A lysine on a short helix near the end of lumazine synthase holds a distinctive place in this binding site: the starting design meets it with a cluster of backbone hydrogen bonds, right where one binder helix gives way to a loop. The target, in full 6,7-dimethyl-8-ribityllumazine synthase, is a bacterial enzyme of riboflavin synthesis, and the design is a 90-residue helical minibinder. Every structure and binding effect described here is a computer prediction, with nothing measured.

Target sequence: MLKKHTEKIEIPRTVLDKARIAIVRAQFNGQLTESLEKHCLAALLEHGVKKDQILQFQVPGSLEIPIIAQNIAKAKKANIIIALGVVIKGDTYHFEIVANECARGCMDVALKYNVPIIFEVIPVYNLAQAKKRAGNNNQNKGREAALAALKMLNVMSNFARK

Starting design: SLEDGLTKAQKEILDELDDVLVQLYDAIDDMSTEESITKMLKGKLEDAKKKYGISDKTFNNQLQAFKNFLFEDVTEEELEKSLIKTIKKQ

Folding the sequences together gives this model.
């Protein structure tokens, strides 16, 4: 029925071996955010990240992502964080506030603790837009989040001591 | 597989319906409303209806199945099952 897309990238083994990835997923719109996480995990594993290099956290909604990301970064539990969420206009009175404040909070954490946060909290105006990006299809943004995380780990490795 | 028991002609219709969704996703953007998405969907399903001689009843059932999937808490698997059911009734 729906077609799958399996882009792969090349990341140095030394970068992959040092990866410590935390995924923070919002439970609101859980069917869609679980799909994002499933595709994200599949892509990480496909590229050689081991299951024991990945920590998974769930939070009630997207507004709760930044404080958990901050705790992860402060405790040095990960060298990269992947934030997954779906915010649909009409599901919450404050749709734009949720999306903007989550993004602001994640940026603040990333810069304060020098830990990249891949921001895949998807703000959309209707459920069809959400399903395009977070459904079980080849345009699912969870895979792109995983690839972006690996690329950022590679970029960050240029600043690590030898 | 969910496609088990379909004739060659029925599989061609299912493939066309898959292409409808792919094309719809390619066209959907941040400015797309439920109304504009429904209009695009209906147009693409009318093209498929003409191409394969799909009955009005089957067309209406297919349209409703896609709308339920796009705008309500319906999974891709549930959509596929619904579409196969409409094709078997064709």
């Amino acid at each position: 029925m729906l077609k799958k897309h399996t882009e792969k990238i090349e990341i140095p083994r030394t970068v992959l071996d040092k990866a410590r990835i935390a995924i923070v997923r919002a439970q609101f719109n859980g069917q869609l955010t679980e799909s994002l996480e499933k595709h994200c995990l599949a892509a990480l594993l496909e590229h050689g990240v081991k299951k024991d290099q990945i920590l998974q956290f769930q939070v009630p909604g997207s507004l709760e992502i930044p404080i958990i990301a901050q705790n992860i970064a402060k405790a040095k539990k990960a060298n990269i964080i992947i934030a997954l969420g779906v915010v649909i206009k009409g599901d919450t009175y404050h749709f734009e506030i949720v999306a903007n404040e989550c993004a602001r909070g994640c940026m603040d954490v990333a810069l304060k603790y020098n830990v990249p946060i891949i921001f895949e909290v998807i703000p959309v105006y209707n459920l069809a837009q959400a399903k395009k990006r977070a459904g079980n299809n080849n345009q699912n943004k969870g895979r792109e989040a995983a690839l972006a995380a690996l690329k950022m780990l590679n970029v960050m490795s240029n600043f690590a001591r030898k | 597989s969910l496609e088990d028991g379909l004739t060659k002609a029925q599989k061609e219709i299912l493939d066309e319906l898959d292409d409808v969704l792919v094309q719809l996703y390619d066209a959907i953007d941040d400015m797309s409303t439920e109304e504009s998405i429904t209009k695009m969907l209906k147009g693409k399903l009318e093209d498929a209806k003409k191409k394969y001689g799909i009955s009005d009843k089957t067309f209406n059932n297919q349209l409703q199945a896609f709308k339920n999937f796009l705008f309500e808490d319906v999974t891709e698997e549930e959509l596929e099952k619904s579409l196969i059911k409409t094709i078997k009734k064709q």

That lysine is the target's Lys131. The site takes in its helix, including Ala128, Gln129, Lys132 and Arg133, the flanking loops with Asn126 and Gly135 to Gln139, and the N-terminal Met1, Leu2 and Lys3. Each trial changes the binder and is compared with the working design, the best version so far.

The first trial is Leu79Asp, in helix 4, where the leucine just grazes the target's Met1. The substitution is predicted to be deleterious. Asp79 finds no lasting partner, and although binder Val22 picks up target Leu2, binder Asp18 loses its hydrogen bond to the Leu2 backbone. A carboxylate is probably a poor neighbour for this greasy patch.

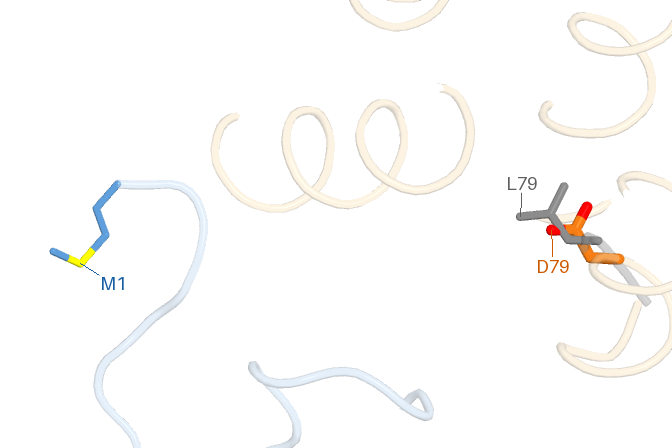
Leu79Asp beside target Met1, with the old side chain in gray, the new one in orange and the target in blue. Here and below, any dashes link polar atoms that lie close in one sampled model; a bond that most other predictions lack is treated as absent in the text.

Leu21Tyr changes a helix 1 residue that rests against target Leu2. The variant is far inferior by the score. No reliable bound arrangement emerges, perhaps because a rigid ring with a polar tip cannot fit where the leucine does.

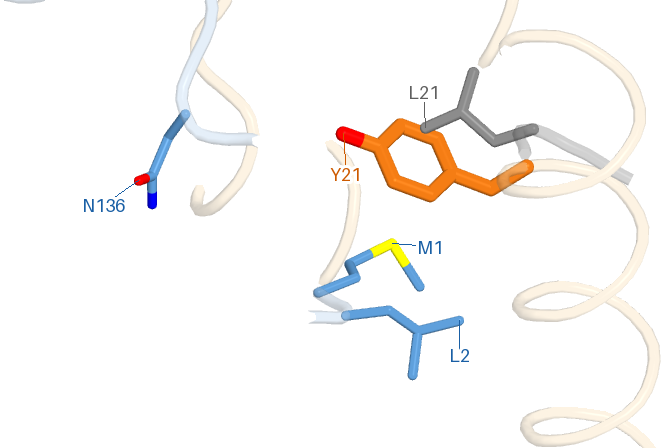
Leu21Tyr with target Met1, Leu2 and Asn136.

One turn along comes Tyr25Trp. The tyrosine lies against target Lys131, Lys132 and Asn137, and shares a backbone hydrogen bond with Lys132. The change is predicted to be strongly deleterious, and the complex can no longer be modelled with confidence. Aromatic rings sit well on lysine's long carbon chain, but the wider indole may be too much for this space.

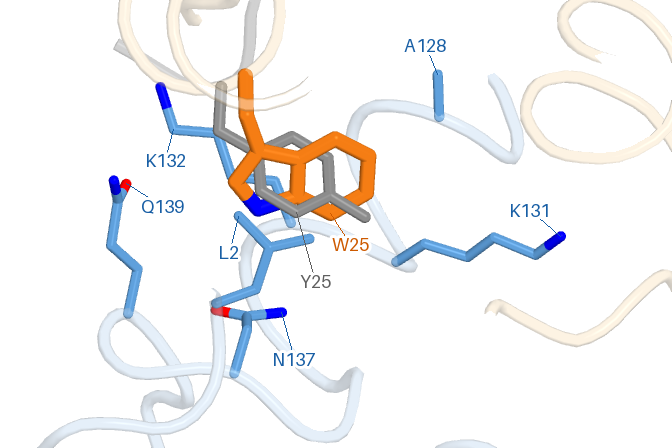
Tyr25Trp among target Leu2, Ala128, Lys131, Lys132, Asn137 and Gln139.

Asp73Asn sits in the loop between helices 3 and 4, where the aspartate only brushes target Gln31 and Leu127. It is predicted to be beneficial and enters the working design. The asparagine touches the same residues just as lightly, so contacts do not explain the gain. Removing a charge between Glu72 and the acidic start of helix 4 might ease repulsion within the binder.

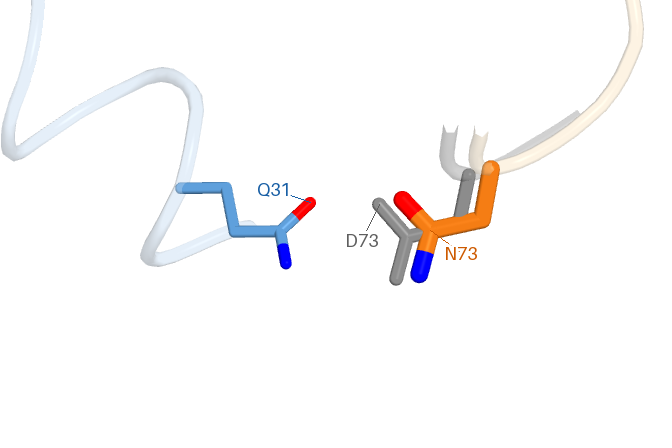
Asp73Asn near target Gln31.

At the end of helix 3, Leu70Phe replaces a residue that leans on target Ala128 and makes a backbone-to-backbone hydrogen bond with it. The result is much inferior by the score. Phenylalanine keeps both interactions, but binder Glu76 loses its hydrogen bond to the backbone of target Asn136. The larger ring may nudge the binder out of position.

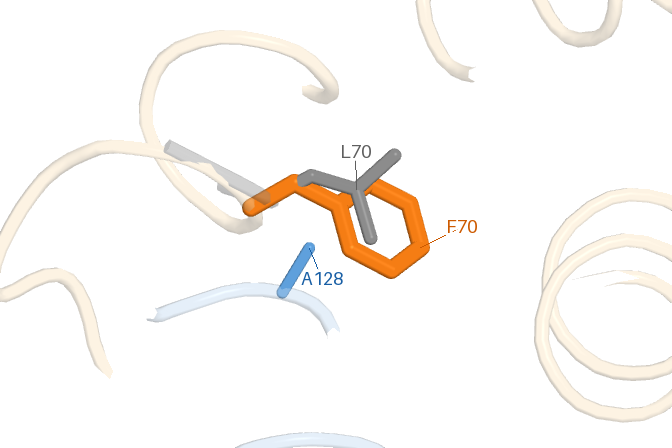
Leu70Phe against target Ala128.

Glu76Asp shortens that helix 4 glutamate, which both touches Asn136 and bonds to its backbone. This variant is superior by the score and is carried forward. Asp76 keeps the bond and nestles against Gly135 and Asn136.

Helix 1 also rearranges its contacts. Binder Ile28 now reaches target Ala128 and moves its backbone hydrogen bond from Lys132 to Gln129, while binder Asp29 forms a salt bridge with Lys132. Tyr25 lets go of target Asn137, and Asp26 of target Gln139. The shorter side chain plausibly lets the binder seat itself better on the target helix.

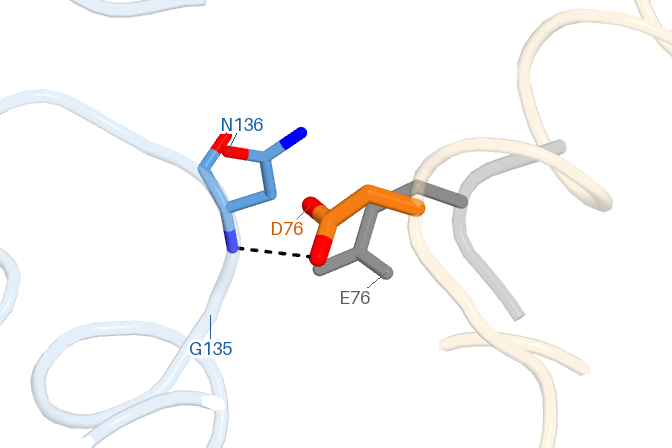
Glu76Asp beside target Gly135 and Asn136.

Leu14Trp puts a large ring in helix 1, at a position with no persistent target contact. It is predicted to be highly deleterious. The tryptophan finds no partner either. Ile28 loses Ala128 and Gln129, and the Asp29 bridge to Lys132 breaks, while Tyr25 touches Leu2 and Asn137 and Asp26 returns to Gln139. Helix 1 appears to slip back toward its earlier seating.

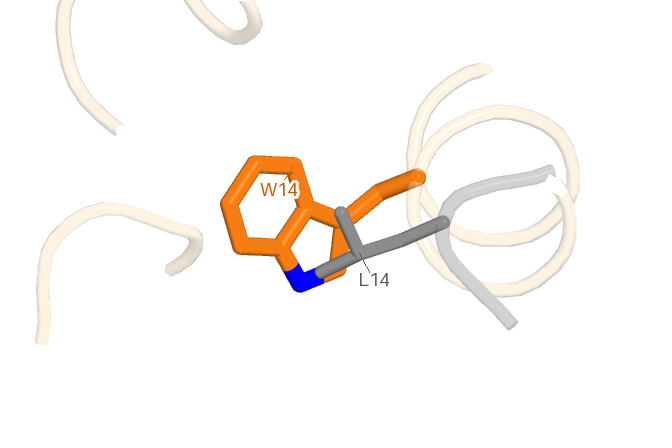
Leu14Trp, with no target residue close enough to be drawn.

Asp29Arg reverses the charge of a residue that forms salt bridges with target Lys132 and Arg133. By the score it is far inferior, and the binder has no convincing placement. The likely reason is electrostatic: a positive side chain now faces positive neighbours.

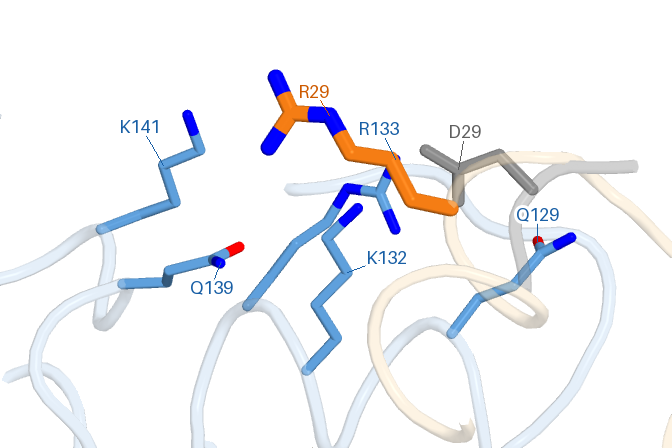
Asp29Arg, laid onto the earlier design's pose, with target Gln129, Lys132, Arg133, Gln139 and Lys141.

Val74Asp alters a loop residue whose backbone hydrogen-bonds to target Lys131. The predicted effect is strongly deleterious. That bond survives, but Ile28 loses Ala128 and switches its hydrogen bond from Gln129 back to Lys132. Asp29 trades its Lys132 salt bridge for a backbone bond with Gln129, and Tyr25 regains Asn137. A nearby lysine is evidently no guarantee that an acid helps; valine may be needed to support the loop.

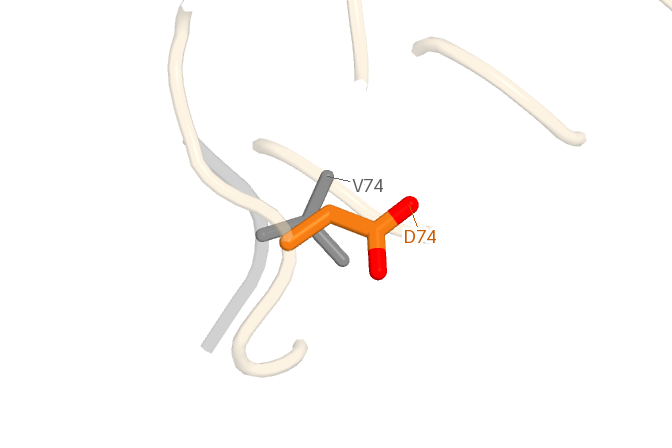
Val74Asp, with no target residue near enough to appear.

The next trial combines Val22Ser, Lys44Leu and Lys89Asn. Val22, in helix 1, lies against target Met1, while the lysines, in helices 2 and 4, have no regular contact with the target. The set is predicted to be beneficial, and all three join the working design. Ser22 only skims Leu2, the other two still have no steady partner, and binder Glu80 comes to rest on Met1. Shedding positive charge could suit this basic site, but no single substitution can be credited.

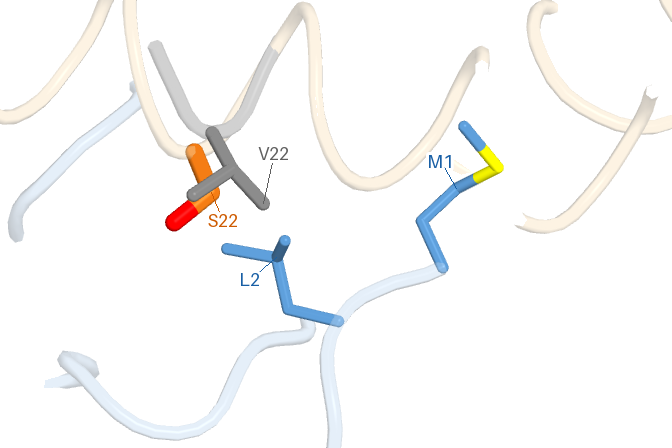
Val22Ser next to target Met1 and Leu2.

Asp76Asn removes the charge from the residue that sits on target Gly135 and Asn136 and bonds to the latter's backbone. It is inferior by the score. Asn76 retains its hold on Asn136 but loses Gly135; binder Met31 also drops a backbone bond with target Asn126, and Glu80 leaves Met1. Since glutamate, aspartate and asparagine all bond to Asn136, the preference seems to be for short reach and negative charge together.

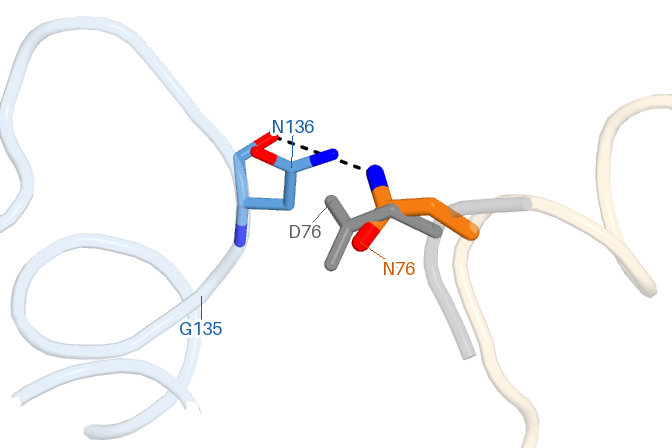
Asp76Asn with target Gly135 and Asn136.

Ser22Thr, Ile28Trp and Leu70Tyr are tried together. Ser22 lightly meets target Leu2; Ile28 contacts Ala128, Gln129 and Lys132, with a backbone bond to Gln129; and Leu70 rests on Ala128. The combination is predicted to be severely deleterious, leaving no trustworthy model of the complex. Crowding around Ala128 would fit the earlier Leu70Phe result, though the individual effects cannot be separated.

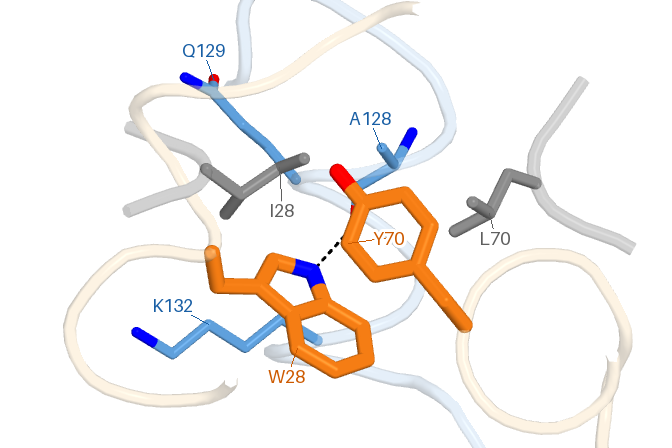
Ile28Trp and Leu70Tyr around target Ala128, Gln129 and Lys132.

Phe69Gly removes a helix 3 side chain that lies along target Lys131, at a position whose backbone also bonds to that lysine. The variant is far inferior by the score, and its docking is uncertain. Glycine offers no packing surface and tends to loosen helices, so it may undermine both interactions.

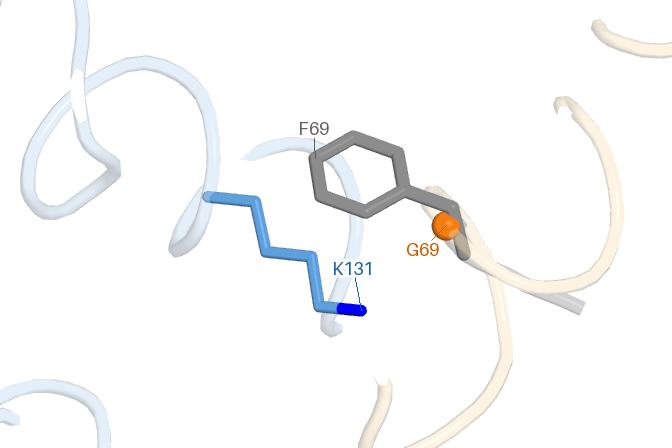
Phe69Gly beside target Lys131.

In the loop after helix 1, Ser32Asn replaces a serine that by now has only glancing contact with target Asn126. It is predicted to be neutral, and the serine stays. Asn32 brushes Asn126 and Gln129, suggesting an edge position that accepts either small polar residue.

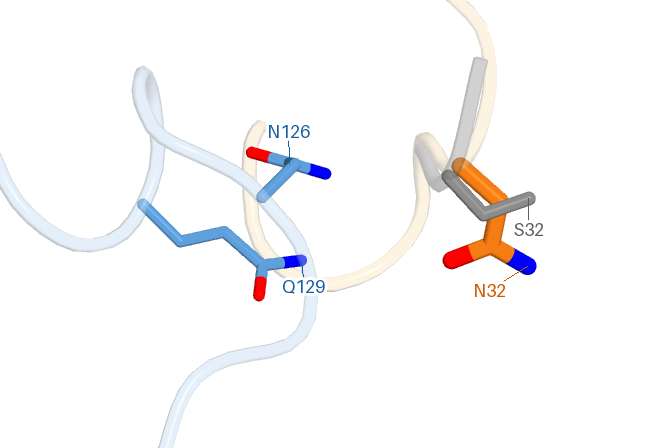
Ser32Asn near target Asn126 and Gln129.

Glu77Ser changes a helix 4 residue with no sustained target contact. The prediction is markedly deleterious. Serine has no such contact either, yet Ile28 loses Ala128 and Gln129 and the Asp29 bridge to Lys132 disappears. Tyr25 instead meets Lys131 and Asn137, and Asp26 bonds to Gln139. Nothing local explains this, although glutamate may help through its charge or by stabilizing the start of its helix.

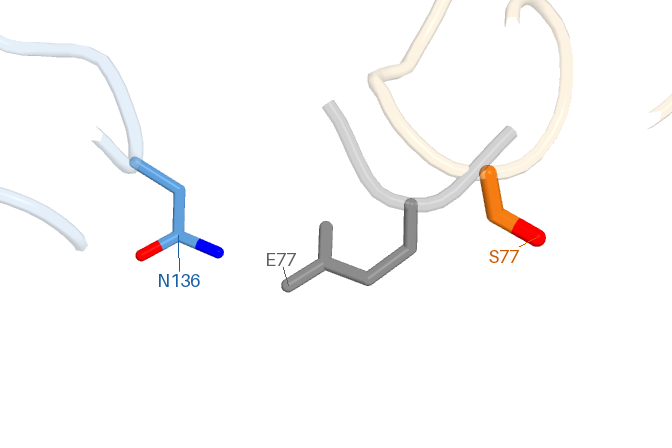
Glu77Ser with target Asn136.

Leu14Trp is now tried on a working design that carries Ser22, Leu44 and Asn89, with Leu14 still lacking a steady partner. Here it is predicted to be beneficial, and it is kept. Trp14 packs against target Met1, binder Leu21 joins it, and Glu80 gains a hydrogen bond to the Met1 backbone. Methionine pairs well with aromatic rings. Replacing Val22, which used to touch Met1, may have freed it to meet the tryptophan, though the two lysine substitutions also distinguish this attempt from the earlier one.

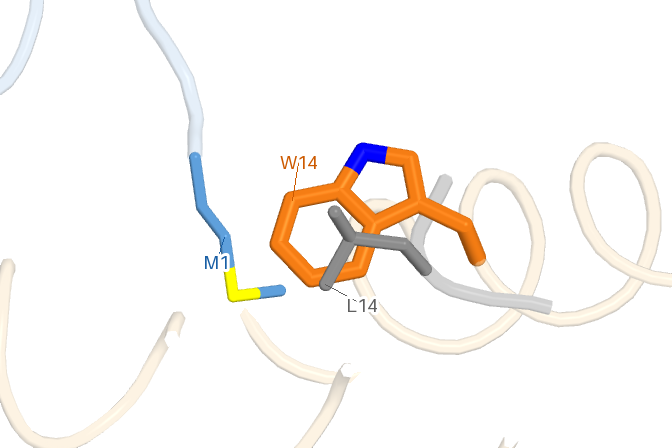
Leu14Trp with target Met1.

Val74Gln places an uncharged polar side chain at the loop position whose backbone bonds to target Lys131. It is much inferior by the score. The bond persists, but Ile28 again loses Ala128 and Gln129 and Asp29 loses Lys132, while Tyr25 gains Lys131 and Asn137 and Asp26 gains Gln139. With aspartate and glutamine both disfavored, what matters is probably valine's compact, nonpolar shape.

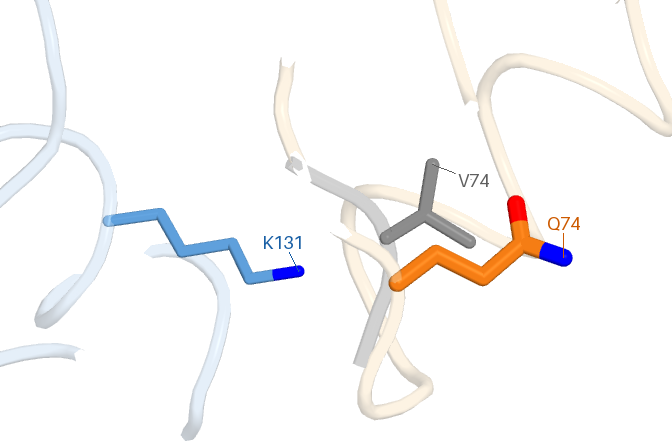
Val74Gln beside target Lys131.

The best design overall carries Leu14Trp, Val22Ser, Lys44Leu, Asp73Asn, Glu76Asp and Lys89Asn. It is far superior to the start by the score, and its interface is predicted with confidence.

Final design: SLEDGLTKAQKEIWDELDDVLSQLYDAIDDMSTEESITKMLKGLLEDAKKKYGISDKTFNNQLQAFKNFLFENVTDEELEKSLIKTIKNQ

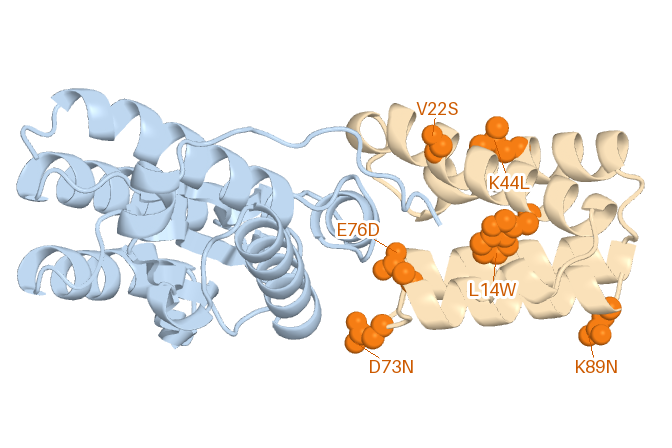
The final complex, with the target in pale blue, the binder in pale orange and the side chains that differ from the start as orange spheres.

The predictions favor a binder that holds the target's helix with backbone bonds and moderately sized side chains. Target Lys131 bonds to the backbone of binder Phe69, Glu72 and Val74, with the ring at 69 and the compact valine at 74 both preferred. Ile28 and Leu70 cover Ala128, and Tyr25 lies along Lys132. Short acids are favored at 29, facing Lys132 and Arg133, and at 76, against the Asn136 backbone. The target's Met1 and Leu2 suit a nonpolar cradle of Trp14, Leu21 and Leu83, edged by Asp18 and by Glu80, which also pairs with Lys3. The tryptophan is favored only alongside Ser22, Leu44 and Asn89.

The predictions argue against larger rings at 21, 25 and 70, a positive charge at 29, glycine at 69, polar residues at 74 and aspartate at 79. They also prefer asparagine at 73 and glutamate at 77, though neither does much directly at the interface. The recurring warning sign is a change, even a distant one, that pulls Ile28 off Ala128 and breaks the salt bridge between Asp29 and Lys132.